Engineer: A helix methionine, ringed by a nanobody's side chains, marks this site on a Bacillaceae acylphosphatase.

The target is: MKTLHIIVNGRVQEVGFRFHAQMMASANDLTGWVKNREDGSVEIMAQGENKQLEDFLKDLKKGNRYAKVDDMSVKGELHSETFSEFKIVH

The starting nanobody is: ELQLVESGGGLVQAGGSLTVSCAASGFTLSGSKNHWSRQAPGKERELVATIKPDGKTYYADTVKGRFTISRDNAKNTLYLQMNSLKPEDTAMYYCARLEKGRGTTFYWGQGTQVTVSG

Folding the sequences together gives this model.
Amino acid sequence: MKTLHIIVNGRVQEVGFRFHAQMMASANDLTGWVKNREDGSVEIMAQGENKQLEDFLKDLKKGNRYAKVDDMSVKGELHSETFSEFKIVH
Amino acid sequence: ELQLVESGGGLVQAGGSLTVSCAASGFTLSGSKNHWSRQAPGKERELVATIKPDGKTYYADTVKGRFTISRDNAKNTLYLQMNSLKPEDTAMYYCARLEKGRGTTFYWGQGTQVTVSG
Repeated sequence: MKTLHIIVNGRVQEVGFRFHAQMMASANDLTGWVKNREDGSVEIMAQGENKQLEDFLKDLKKGNRYAKVDDMSVKGELHSETFSEFKIVH
Repeated sequence: ELQLVESGGGLVQAGGSLTVSCAASGFTLSGSKNHWSRQAPGKERELVATIKPDGKTYYADTVKGRFTISRDNAKNTLYLQMNSLKPEDTAMYYCARLEKGRGTTFYWGQGTQVTVSG
């Protein structure tokens, strides 16, 4: 069980990217959350097993039909609450 | 031919109930995760409910306690029972099946319209 803090840059707001992230998290059995930041990036907290987190990062990098991921910052969290689902936060 | 066909949408008054269905052909629903999502006019698509092969379920906060996802394996059909419907539940409802192989793929249906008046 590991928690990653992820910042996604690119054309990632208003293009269905948060829904994409939620579906990819569901596909990889991850919990956490995703939200839009005021600087135009998308912030994600993702919690699960290492292999599933790796697959999730690959799915995020692909983007979707309208989203384009230019860069991703990924950082491990040493002390994190346990999440029970993967939510879109406003 | 691999198909997901939603049905059962329609017009219902606020406070009412409706069940929508998703019949699958060409593959089996029970071996994978199945989802309902929705898209209201002018809104982004959102995940509504998920059911796993083991029967465990997840719901969006906006529908918890009102909506129930279920699956009939003998009929290869996914259901969404919607109770205490509100005008904000008005949307096109889509079912999806997760397929994981070399990559992550969702198969989506064409949707069924639910309109809640009042």

Analyst: That is target Met23, numbering each chain sequentially rather than by an antibody scheme. Binder His35, Leu47, Phe106 and Trp108 lie against it. All structures and outcomes here are model predictions, and experiments might show otherwise.

Engineer: Describe the change in predicted affinity with threonine in place of the binder's Gly103.

Analyst: Predicted affinity holds about steady. Either residue at this CDR3 position only grazes target Lys62, so the starting design remains the incumbent.

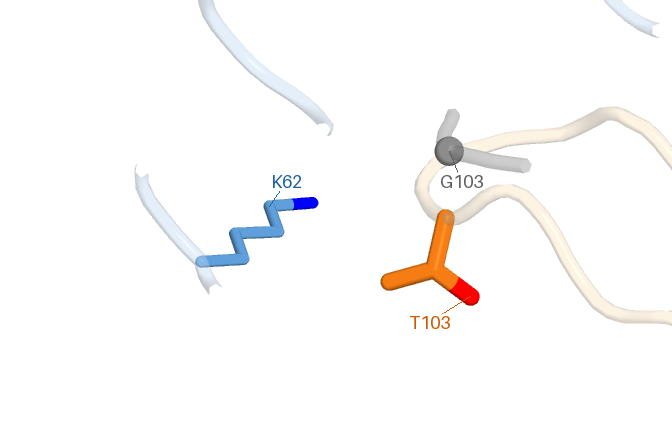
Threonine (orange) in place of Gly103 (gray), with target Lys62 (blue). Throughout, dashed lines are the polar contacts of just the one model drawn; the text goes by what most predictions agree on, which may be fewer bonds.

Engineer: Could asparagine in place of Phe106 in CDR3 cost the binder some grip?

Analyst: Yes, the predicted grip loosens. The ring covers target Met23, Met24 and Ala27, whereas small, polar asparagine hardly reaches Met23, probably leaving that hydrophobic patch exposed. Phe106 stays.

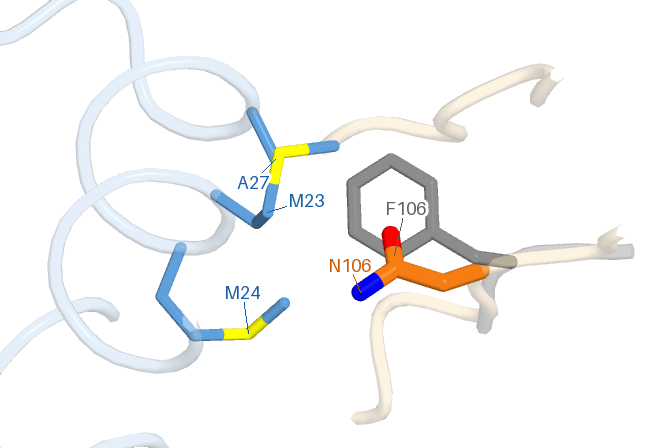
Asparagine in place of Phe106, with target Met23, Met24 and Ala27.

Engineer: Label this mutant gain, loss or neutral: valine in place of CDR2's Thr50, and aspartate in place of CDR3's Thr104.

Analyst: A large predicted loss, so neither is kept. Valine loses a faint contact with target Ser26. Aspartate gives up packing against target Met24 and a hydrogen bond to Asp59, which may repel it, though neither swap is isolated.

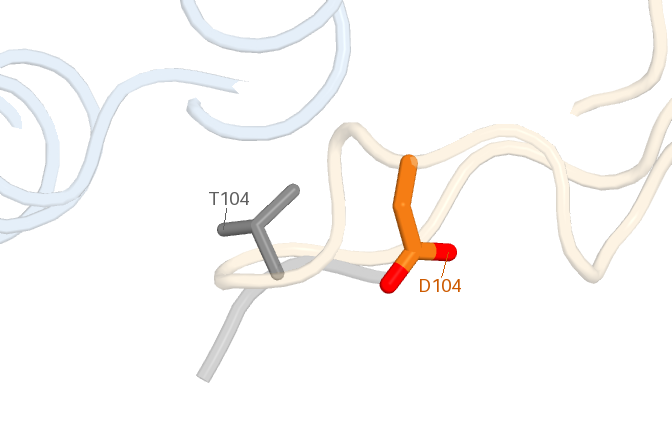
Aspartate in place of Thr104, with the old binder laid onto the new pose.

Engineer: With lysine in place of Tyr58 in CDR2, does binding go down?

Analyst: No, predicted binding goes up, making this the incumbent. Tyrosine rests against target Glu85, while lysine only skims target Thr31 and Ser84. The benefit may be indirect: binder Asp61 gains packing and a backbone hydrogen bond with Glu85, and binder Lys33 bonds to the backbone of target Ala27.

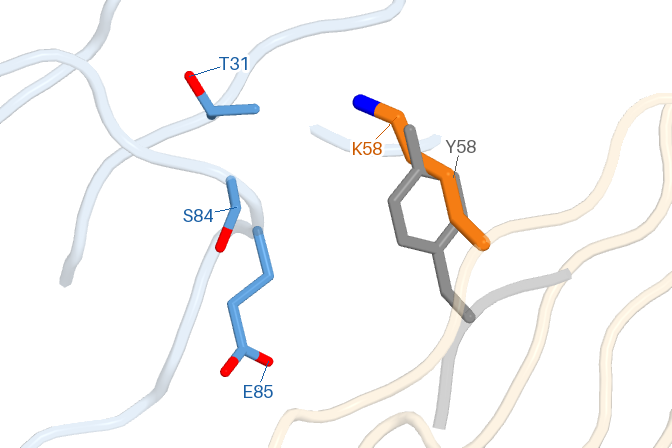
Lysine in place of Tyr58, with target Thr31, Ser84 and Glu85.

Engineer: How does affinity change with glutamate in place of CDR1's Lys33 and histidine in place of CDR2's Lys52?

Analyst: Predicted affinity falls. Both lysines' salt bridges to target Asp29 disappear, as do Lys33's bonds to the target backbone. Glutamate bonds to target Ser26 and binder Lys58 picks up Asp29, apparently without compensating. The incumbent stands.

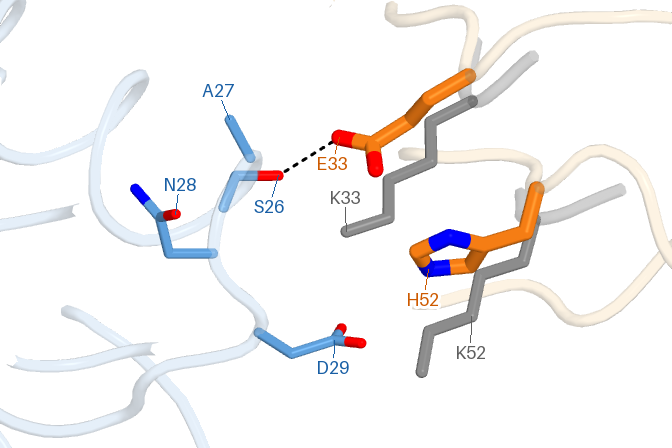
Glutamate in place of Lys33 and histidine in place of Lys52, with target Ser26 through Asp29.

Engineer: Could serine in place of binder Thr104 weaken the grip?

Analyst: No, the modelled grip tightens. Serine keeps the packing with target Met24 and the hydrogen bond to Asp59, and adds a backbone bond to that aspartate. Shedding a methyl group may let the loop settle closer. Ser104 is carried forward.

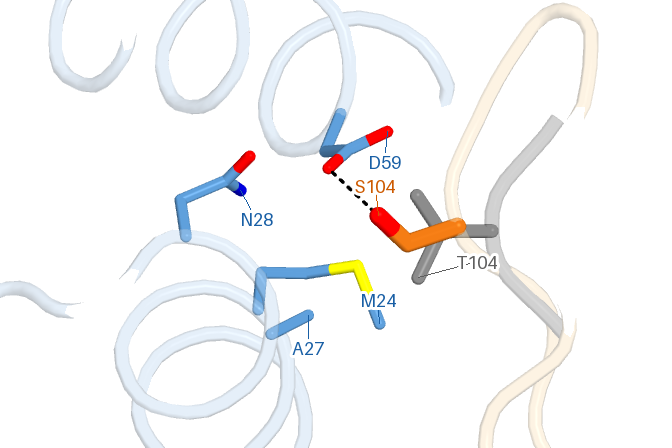
Serine in place of Thr104, with target Met24 and Asp59.

Engineer: Gain, loss or neutral for glutamine in place of Leu98 and isoleucine in place of Arg102, both in CDR3?

Analyst: A large predicted loss. Glutamine still meets target Ala27, and isoleucine loses only a glancing contact with target Lys62. However, hydrogen bonds from binder His35 to target Ser26 and binder Lys100 to target Asn28 vanish, along with Ser104's new backbone bond. The pair may unsettle the loop, and both are dropped.

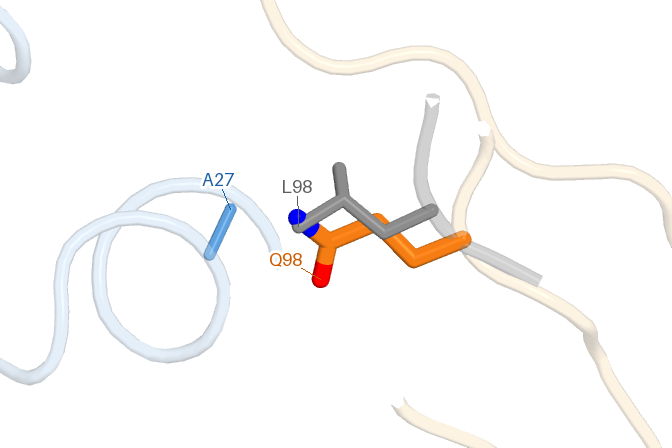
Glutamine in place of Leu98, with target Ala27.

Engineer: Does binding go down with arginine in place of binder Gly103?

Analyst: Yes, computed binding goes down. Arginine lies against target Lys62, possibly an awkward meeting of positive charges. Binder Lys100 also loses its bond to target Asn28, and binder Asp61 its packing and bond with target Glu85. Glycine stays.

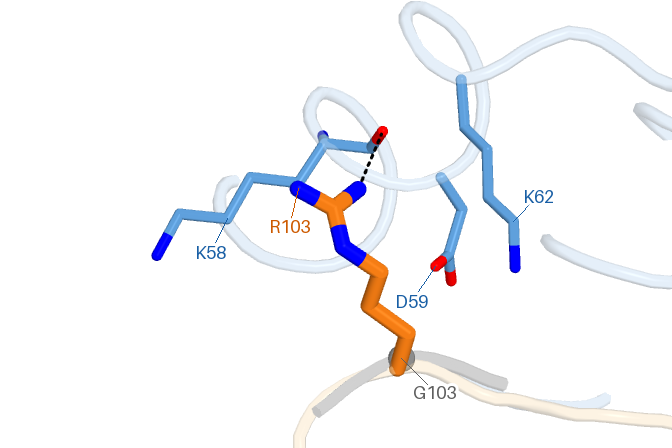
Arginine in place of Gly103, with target Lys58, Asp59 and Lys62.

Engineer: Describe the effect of threonine in place of Gly103 on the present incumbent.

Analyst: Predicted affinity is essentially unchanged. Threonine now packs against target Lys58 and Lys62 and hydrogen bonds to the latter, but binder Asp61 loses its backbone bond with target Glu85. These changes may cancel, and the swap is not adopted.

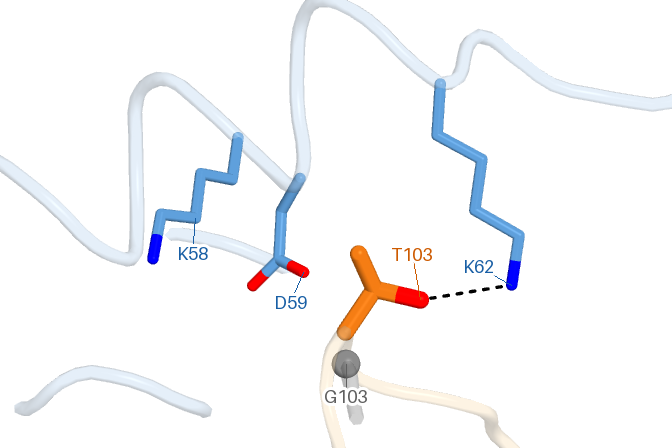
Threonine in place of Gly103, with target Lys58, Asp59 and Lys62.

Engineer: Could glutamine in place of binder Ser104 cost some grip?

Analyst: Yes, the predicted grip loosens. Glutamine leaves target Met24 and Asp59 for Ala27 and Asn28, while binder Lys100 loses its own bond to Asn28. The side chain seems too long for serine's niche, so serine stays.

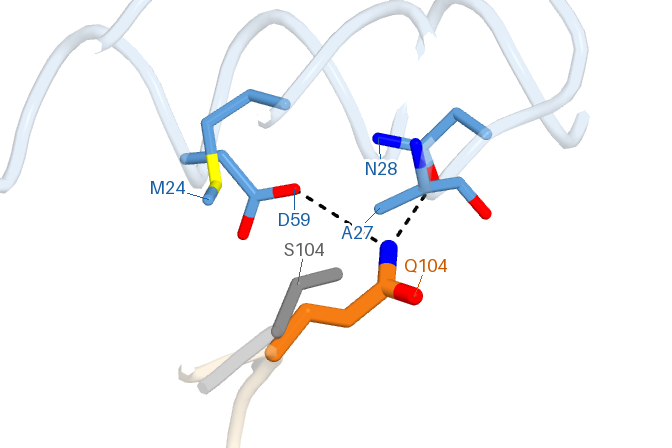
Glutamine in place of Ser104, with target Met24, Ala27, Asn28 and Asp59.

Engineer: Label histidine in place of CDR3's Lys100 as gain, loss or neutral.

Analyst: A predicted loss. Lysine hydrogen bonds to target Asn28, whereas histidine finds no lasting partner, plausibly because it is shorter and stiffer. The incumbent stands.

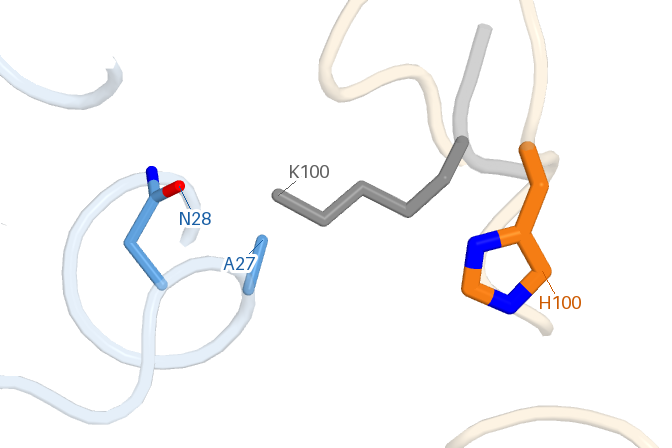
Histidine in place of Lys100, with target Ala27 and Asn28.

Engineer: With glutamate in place of binder Lys58 and proline in place of Ser104, does binding go down?

Analyst: Yes, predicted binding drops sharply. Proline touches target Met24, Ala27 and Asp59 but cannot donate serine's hydrogen bonds. Glutamate sits against the like-charged target Glu85, and binder Lys52 loses its bridge to target Asp29, though binder Lys64 gains one to Glu85. Either swap could be responsible, and neither is kept.

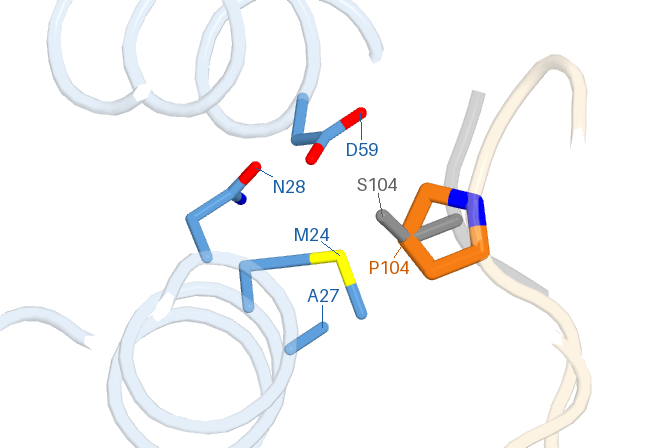
Proline in place of Ser104, with target Met24, Ala27 and Asp59.

Engineer: Describe the affinity change with methionine in place of binder Thr50 and threonine in place of Gly103.

Analyst: Predicted affinity rises, and both swaps join the incumbent. Threonine again engages target Lys58 and Lys62. Since it is neutral alone, methionine seems to make the difference, by itself or in combination. The contacts don't explain how: position 50 only brushes target Ser26, before and after.

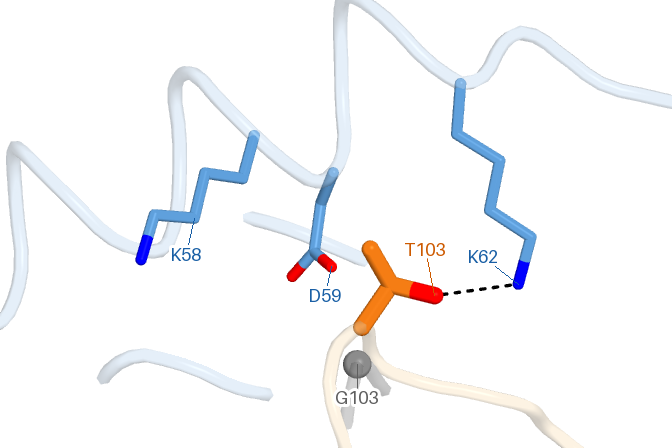
Threonine in place of Gly103, with target Lys58, Asp59 and Lys62.

Engineer: Could proline in place of binder Arg102 and serine in place of Thr103 loosen the grip?

Analyst: Yes, the computed grip weakens. Proline loses arginine's faint contact with target Lys58, and serine holds target Lys62 but also releases Lys58. Lost packing or a stiffer loop could be the cause. Both swaps are discarded.

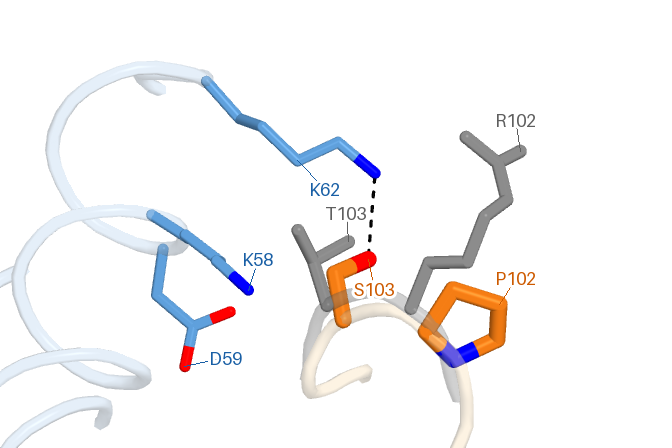
Proline in place of Arg102 and serine in place of Thr103, with target Lys58, Asp59 and Lys62.

Engineer: Gain, loss or neutral for the mutant with aspartate in place of binder Lys100 and isoleucine in place of Ser104?

Analyst: A large predicted loss. Aspartate forfeits the bond to target Asn28. Isoleucine packs against target Met24 and Ala27 but lacks serine's bonds to Asp59 and Lys62, and binder Thr103 loses its hold on both target lysines. Together they appear to strip CDR3 of polar anchors, so the incumbent stands.

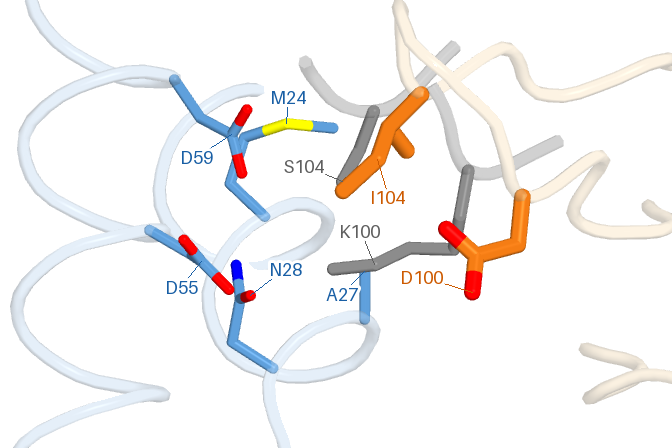
Aspartate in place of Lys100 and isoleucine in place of Ser104, with target Met24, Ala27, Asn28 and Asp59.

Engineer: Does binding go down with leucine in place of binder Phe106?

Analyst: Yes, predicted binding falls steeply. Leucine retains target Met23 but misses Met24 and Ala27, and a new salt bridge from binder Lys100 to target Asp55 doesn't rescue it. The patch seems to need the ring's breadth as well as its hydrophobicity. Phe106 stays.

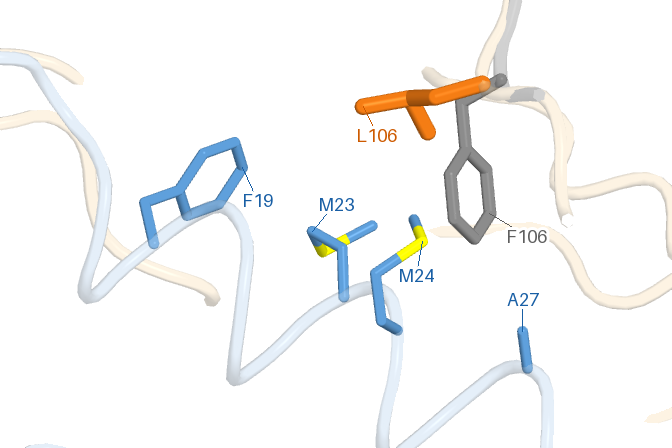
Leucine in place of Phe106, with target Phe19, Met23, Met24 and Ala27.

Engineer: What happens to affinity with aspartate in place of binder Lys33 and tyrosine in place of Arg102?

Analyst: Predicted affinity falls a long way. Tyrosine gains packing against target Lys58, but aspartate loses the bridge to target Asp29 and the bonds to the backbone of Ser26 and Ala27. Charge reversal near Asp29 is a plausible cause, though not isolated. Neither swap is kept.

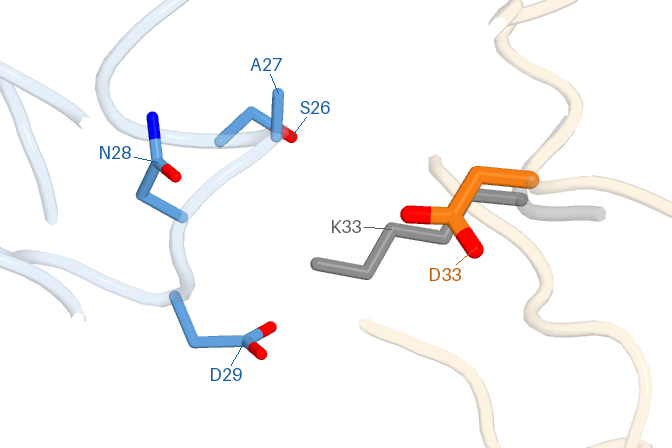
Aspartate in place of Lys33, with target Ser26 through Asp29.

Engineer: Which design comes out best overall?

Analyst: The mutant carrying Met50, Lys58, Thr103 and Ser104. It is predicted to bind far better than the start, with a confidently modelled interface.

Its sequence is: ELQLVESGGGLVQAGGSLTVSCAASGFTLSGSKNHWSRQAPGKERELVAMIKPDGKTKYADTVKGRFTISRDNAKNTLYLQMNSLKPEDTAMYYCARLEKGRTSTFYWGQGTQVTVSG

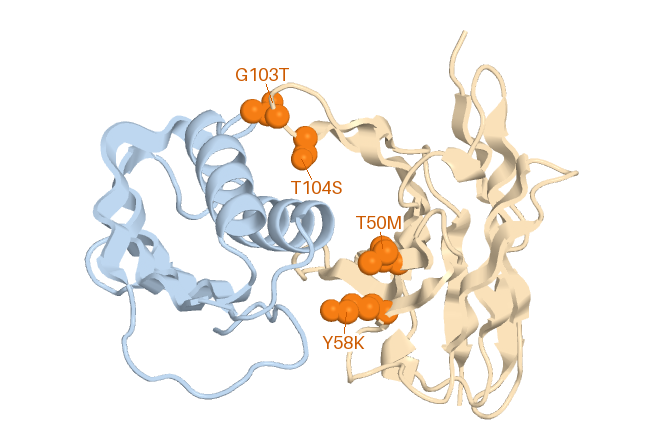
The final complex, with the target pale blue, the binder pale orange and the changed side chains as orange spheres.

Engineer: What does this target want from a binder?

Analyst: The predictions favor a broad aromatic side chain at binder position 106, covering target Met23, Met24 and Ala27. Binder His35, Leu47 and Trp108 complete that core, though they are never varied. Around it, the predictions favor a small hydrogen bond donor at 104 for target Asp59, a long one at 100 for target Asn28, and lysines at 33 and 52 for target Asp29, although those two are only changed in paired swaps. Binder Lys58, and Met50 together with Thr103, help for less clear reasons.

The predictions argue against shrinking binder Phe106, putting arginine at 103, or giving up the Asp59 bond at 104. On evidence from paired swaps, they also disfavor acidic side chains at binder positions 33, 58, 100 and 104.